Interviewer: How does the starting design, an 89-residue minibinder, sit on the SH2 domain of human SH2 domain-containing protein 2A?

The target: WFHGFITRREAERLLEPKPQGCYLVRFSESAVTFVLTYRSRTCCRHFLLAQLRDGRHVVLGEDSAHARLQDLLLHYTAHPLSPYGETLTEPL

The starting binder: PSEAVAELARMSAEELKEFAVEVMREAMRLIREHGNHPGRYQRKLMRKLQEEHDAYEEYVEDENEETRERLIVAAAEAIEAIEEFLASQ

Modelled complex:
């Protein structure tokens, strides 16, 4: 699921033919942090990931913190992401 | 807001991109230092950071007048959110 330094446009190109909820993690083009990119109904959504001072990972604006990125991703297969109310399904 | 917009509008494309990254870094630093427990000002800061990031990536992938204007506005709004957050401390 980690695609490294691919661009926003390339991530969208890869996910365009995929089912809703298909996702990847990439590095932001700004180099500020990682981005969770997933296939929504007709477009992709891009969520910033943050790493807290204690090393845990969160989706920016969400309350749930996880020790590993894979734990975070698994969590959001069962719990919808705000504000769109969609879950992740499968990694690309 | 309008003063920041005017200053950003005078920047070269490279200056604007560098400054926008610095704004995003400062917003992220504040969020990490004060936790991900959203009060009113933290929620606005998080939202404006996400919006600036979207505008930044769109601009670097397609530099035109529309994407430039969107980045200028988003960066100015993020600066305002940073200032409001700091003033609320």

Designer: Every structure and binding effect here is computed rather than measured. The binder lays its second and third helices against the target. Its M28, I31, M46 and L49 cover a largely nonpolar patch around target L48, A50 and L60. Further along helix 3, its acidic D54, E57, E58 and E61 face the target's R8, R9 and R26.

Interviewer: The first step changes the binder's F to R at position 19 and E to I at position 58. Would this variant be preferred?

Designer: Yes, it is predicted to bind better and becomes the baseline. Position 19, on helix 2, has no lasting target contact either way. Position 58 trades a salt bridge with target R8 for packing against it, and binder V60 leaves target E29. Isoleucine may suit the arginine's hydrocarbon stem, but either change could be responsible.

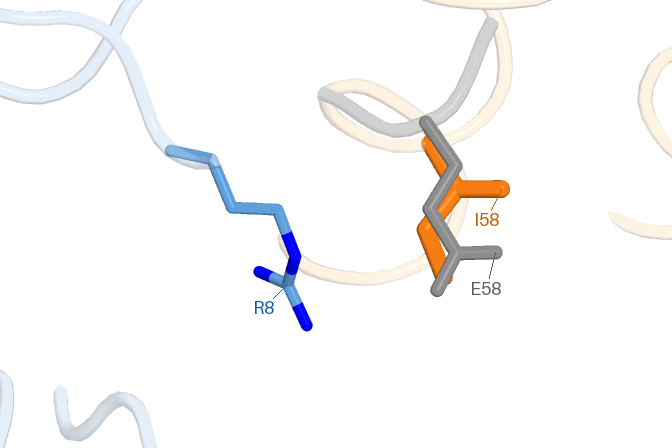
E to I at position 58 beside target R8, with the old side chain gray, the new one orange and the target blue. Each close-up shows one of several predicted models, with close polar atoms joined by dashes; the text goes by what most predictions agree on, which may be fewer bonds.

Interviewer: Does A to H at position 4 weaken or strengthen binding?

Designer: Neither; predicted binding is steady, so the baseline stays. This helix 1 position makes no stable contact with either side chain. Binder N36 loses touch with target L52, at no apparent cost.

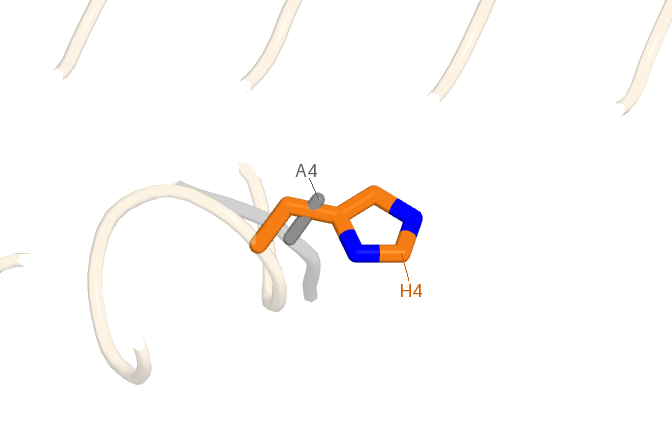
A to H at position 4, with no target residue near enough to draw.

Interviewer: Should R to M at position 32, M to A at position 46 and E to D at position 61 enhance or reduce affinity?

Designer: They are expected to do neither, and are not kept. Binder M32 rests on target A50 instead of hydrogen bonding to the Q51 backbone. Binder A46 still reaches target L60, though not G61. The shorter D61 keeps backbone hydrogen bonds with target R9 but loses the salt bridge. New contacts, including a salt bridge from binder E33 to target R53, may compensate.

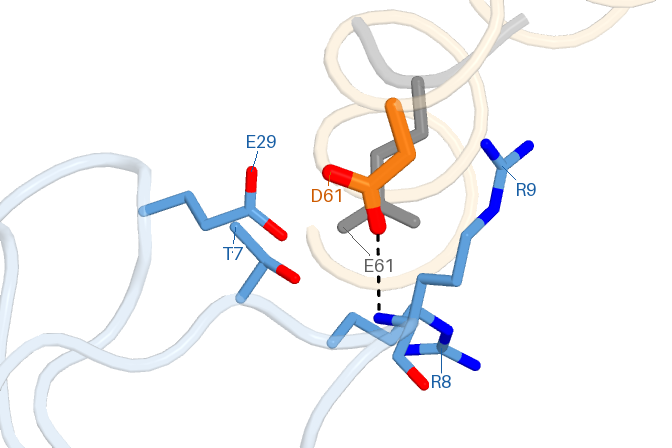
E to D at position 61, with target T7, R8, R9 and E29.

Interviewer: Would M to Q at position 46, H to Q at position 53 and E to N at position 57 beat the baseline?

Designer: No, the baseline is predicted to bind far better. There, binder M46 touches target L60 and G61, H53 hydrogen bonds to target S28, and E57 pairs with target R8 and R26. The variant cannot be placed reliably, so its contacts are unknown. Losing E57's charge is one plausible cause.

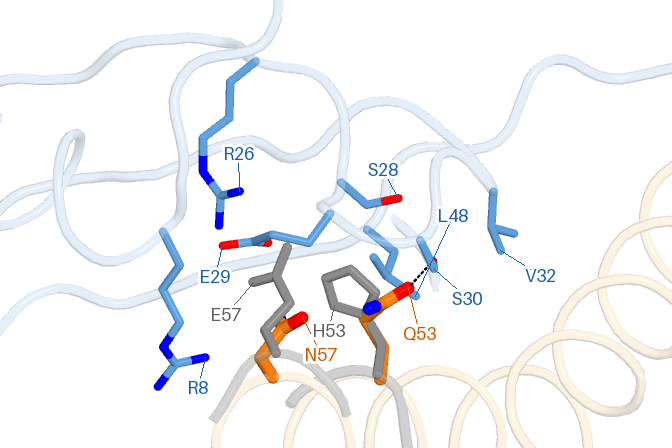
E to N at position 57 and H to Q at position 53, near target R8, R26, S28 and L48.

Interviewer: Do E to L at position 33 and E to I at position 57 weaken or strengthen binding?

Designer: They greatly weaken predicted binding. Position 33 only grazes target R53 before and after. Binder I57 still lies against target R8 and E29, but cannot form the salt bridges to R8 and R26. That suggests this site needs a negative charge as well as a fit.

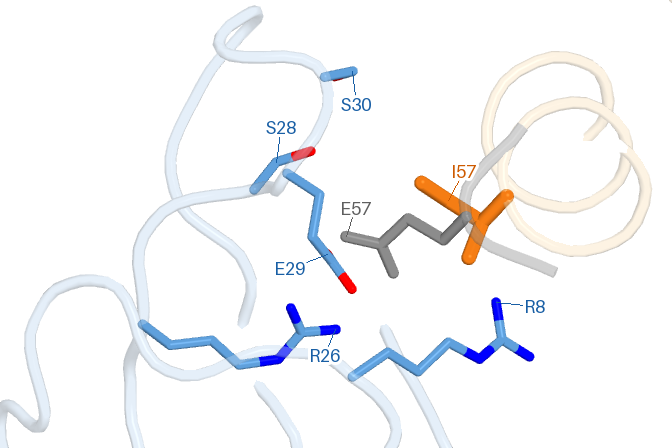
E to I at position 57, among target R8, R26, S28, E29 and S30.

Interviewer: Are H to L at position 53 and E to L at position 61 likely to enhance or reduce affinity?

Designer: They are expected to reduce it sharply. Binder L53 keeps contact with target L48 but loses S28. Binder L61 leans on target R9 without glutamate's salt bridge or hydrogen bonds. Stripping polar contacts from both sites probably hurts, even though binder R25 gains hydrogen bonds to the target backbone.

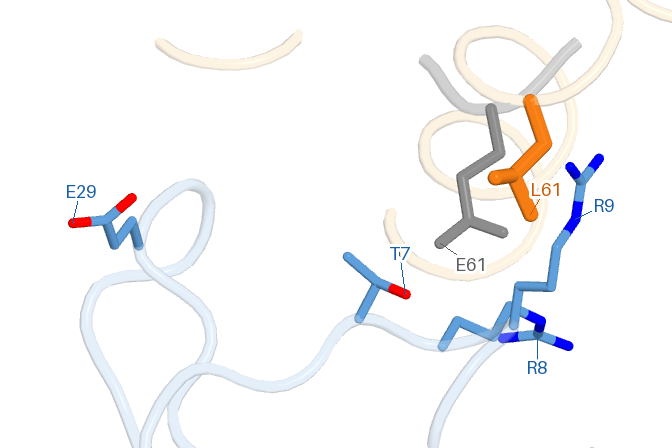
E to L at position 61, with target T7, R8, R9 and E29.

Interviewer: Would Q to L at position 42 be preferred over the baseline?

Designer: Yes, modelled binding is better, and the change is carried forward. Neither residue at this helix 3 position holds a target contact. Elsewhere, binder R32 settles against target L52 and R53, and binder E33 against R53. Leucine favors helices and may steady this one, but no direct contact explains the gain.

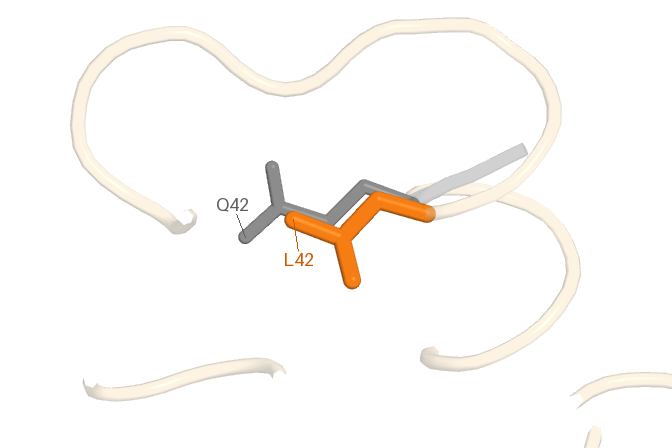
Q to L at position 42, with no target residue within drawing distance.

Interviewer: What do M to V at position 28 and H to M at position 53 do to binding strength?

Designer: It holds steady in the prediction, and the baseline stays. The smaller V28 keeps target V32 but loses T33 and A50. Binder M53 gives up the hydrogen bond to target S28 and lies against V35 and L48. That bond therefore seems dispensable, perhaps when a flexible side chain supplies other packing.

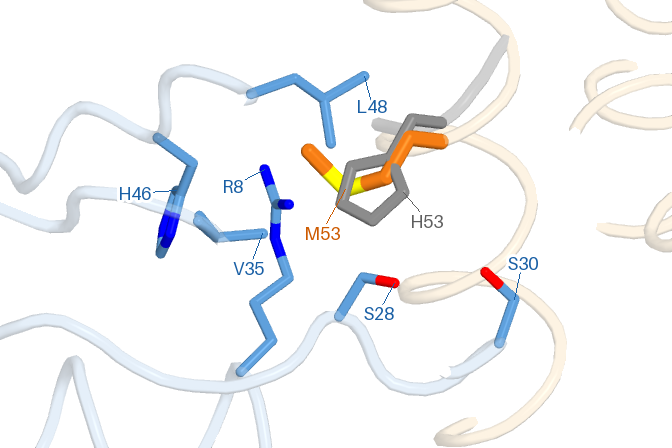
H to M at position 53, near target S28, V35, H46 and L48.

Interviewer: Should R to Q at position 32 and E to D at position 61 raise or lower affinity?

Designer: Neither is expected, so they are left behind. Binder Q32 loses arginine's packing, but keeps the backbone hydrogen bond with target R53 and adds one to the Q51 backbone. Binder D61 loses its hydrogen bonds yet still pairs with target R9, so a shorter acid appears adequate.

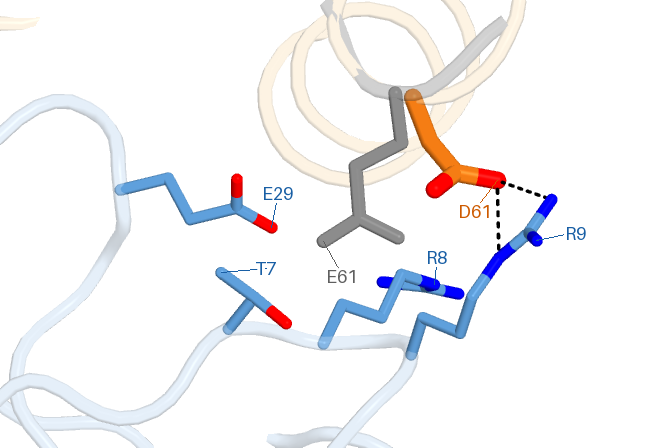
E to D at position 61, beside target T7, R8, R9 and E29.

Interviewer: Would R to M at position 43, E to Q at position 57 and E to L at position 61 engage the target better?

Designer: No, the baseline's predicted binding is far stronger. Salt bridges vanish from binder R43 to target D63, from E57 to target R8 and R26, and from E61 to target R9. None of the replacements keeps a stable contact, and the binder shifts position. Charge pairing probably helps locate helix 3, though the individual effects cannot be separated.

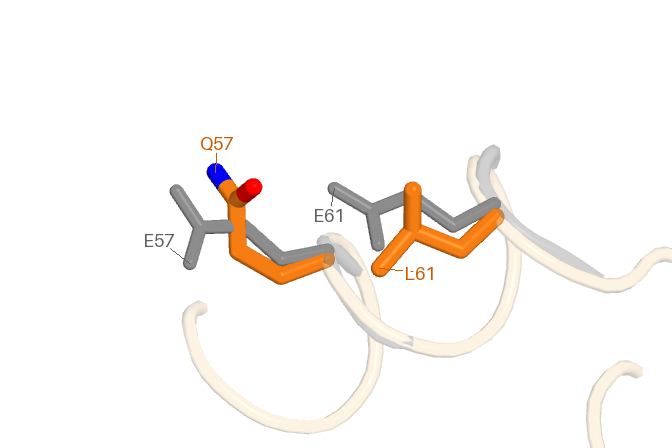
E to Q at position 57 and E to L at position 61, with the old binder overlaid on the new pose and no target residue near enough to draw.

Interviewer: Do V to K at position 21, R to E at position 29 and R to L at position 68 weaken or strengthen binding?

Designer: They strengthen it in the model, making a new baseline. Binder K21 touches target S30 as valine does, and position 68, on helix 4, remains without stable contact. Binder position 29, previously unengaged, now forms a salt bridge with target R53. Binder R25 also hydrogen bonds to the backbone of target E29 and S30, while binder M28 and R32 lose some packing. The new polar contacts may explain the gain, but no change is tested alone.

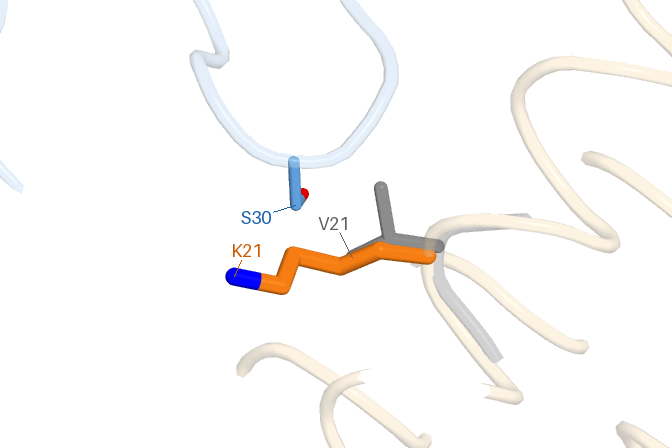
V to K at position 21, beside target S30.

Interviewer: What is expected for affinity with M to I at position 28, N to R at position 36 and H to W at position 53?

Designer: It is expected to fall. Binder I28 retains target T33 but loses A50 and L60. In the binder's loop, R36 pairs with target D54 but approaches the positive R56. The bulky W53 adds contacts, while neighboring binder E57 loses its salt bridge to target R8, which hints at crowding.

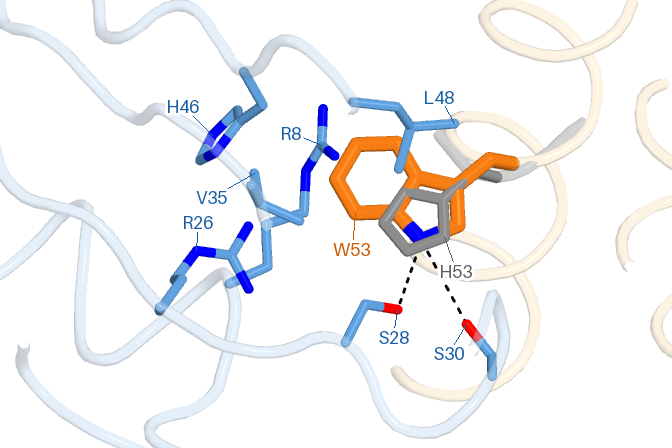
H to W at position 53, near target R8, S28, S30, V35, H46 and L48.

Interviewer: Would M to W at position 28, E to W at position 33 and N to E at position 36 be preferred?

Designer: No, the baseline is predicted to bind far better. Binder W28 additionally reaches target A31 and L48, and W33 lies on target R53. Binder E36 pairs with target R56 but sits near the negative D54. Meanwhile, binder R25 loses its hold on target E29, S30 and V32. The large rings may disturb how helix 2 sits.

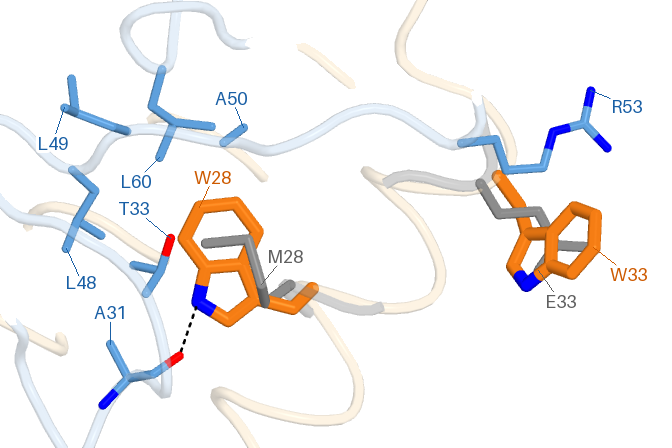
M to W at position 28 and E to W at position 33, near target A31, T33, L48, A50, R53 and L60.

Interviewer: Does Y to N at position 56 weaken or strengthen binding?

Designer: Neither; computed binding is about level, and tyrosine stays. Binder Y56 rests against target S30, which asparagine only brushes. That packing seems to contribute little.

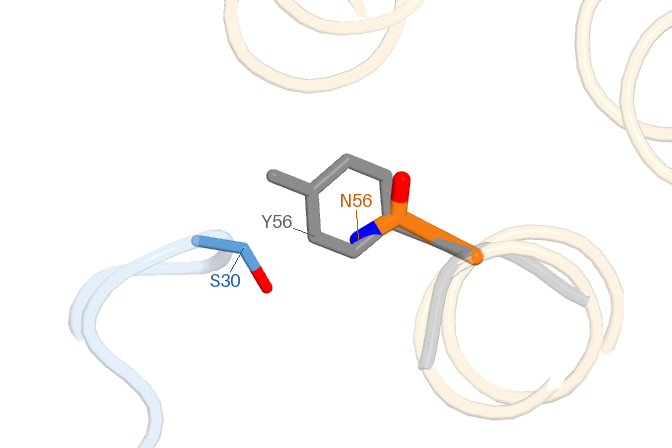
Y to N at position 56, beside target S30.

Interviewer: Should K to R at position 21 and L to F at position 49 enhance or reduce affinity?

Designer: They are expected to reduce it. Binder R21 still touches target S30, and F49 adds target V32 to leucine's contacts with L48 and L60. Binder R25 again loses V32 and its hydrogen bonds to the target loop. The ring may compete for that space, though the change at 21 could also matter.

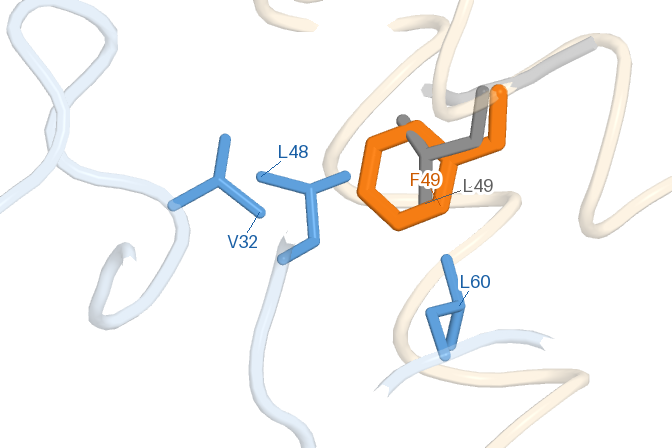
L to F at position 49, with target V32, L48 and L60.

Interviewer: Would I to W at position 31 be favored over the baseline?

Designer: No, the baseline binds better in the prediction. Binder I31 touches target L60, while tryptophan also spreads over A50, L52 and V58. However, binder E29 and R32 lose their salt bridge and backbone hydrogen bond, respectively, with target R53. The added bulk apparently costs more in neighboring contacts than it gains in packing.

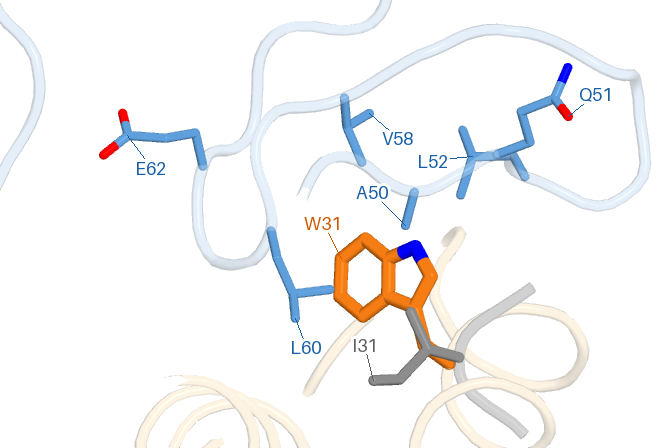
I to W at position 31, near target A50, L52, V58 and L60.

Interviewer: Do V to E at position 60 and E to D at position 61 weaken or strengthen binding?

Designer: Neither; predicted binding is steady, and the baseline stands. Binder position 60 has no lasting contact either way. Binder D61 loses the salt bridge to target R9 but keeps packing and backbone hydrogen bonds there, again suggesting that either acid serves.

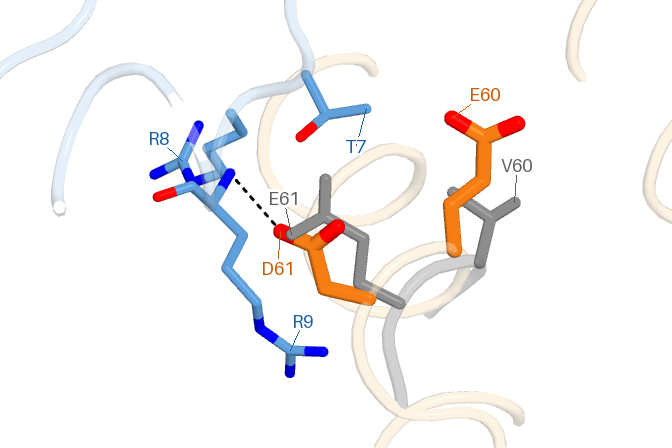
E to D at position 61 and V to E at position 60, with target T7, R8 and R9.

Interviewer: Which design comes out best overall?

Designer: The one carrying R19, K21, E29, L42, I58 and L68, which is predicted to bind far better than the start, with a confidently modelled interface.

Its sequence: PSEAVAELARMSAEELKERAKEVMREAMELIREHGNHPGRYLRKLMRKLQEEHDAYEIYVEDENEETLERLIVAAAEAIEAIEEFLASQ

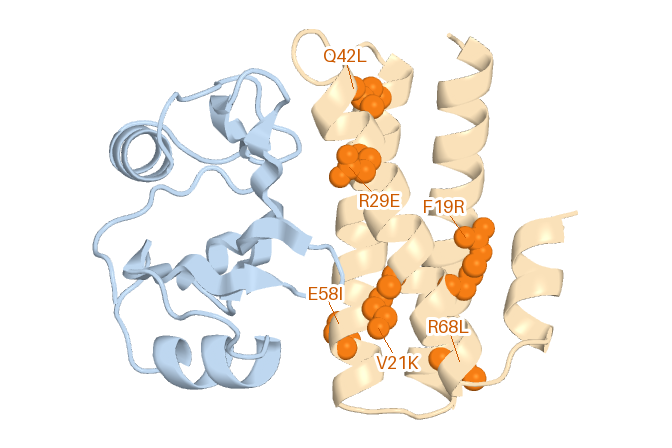
The final complex, with the target pale blue, the binder pale orange and side chains that differ from the start as orange spheres.

Interviewer: What does this target want from a binder?

Designer: The predictions favor acids on helix 3 facing the target's arginines: glutamate at 57 for R8 and R26, and glutamate or aspartate at 61 for R9. Every variant lacking either charge fares far worse, although each carries other changes too. Binder D54 pairs with target R8, and binder Q50 hydrogen bonds to the backbone of target H46 and L48, but neither is varied.

They also favor histidine at binder position 53, with methionine apparently tolerated, and moderately sized nonpolar residues at 28, 31 and 49, over the patch around target L48, A50 and L60. Around that patch, the best design pairs its E29 with target R53 and its R43 with target D63, while its R25 holds the target's loop backbone. The predictions argue against large aromatic rings at binder positions 28, 31, 49 and 53: variants with them gain local contacts, lose polar ones nearby and are expected to bind less well.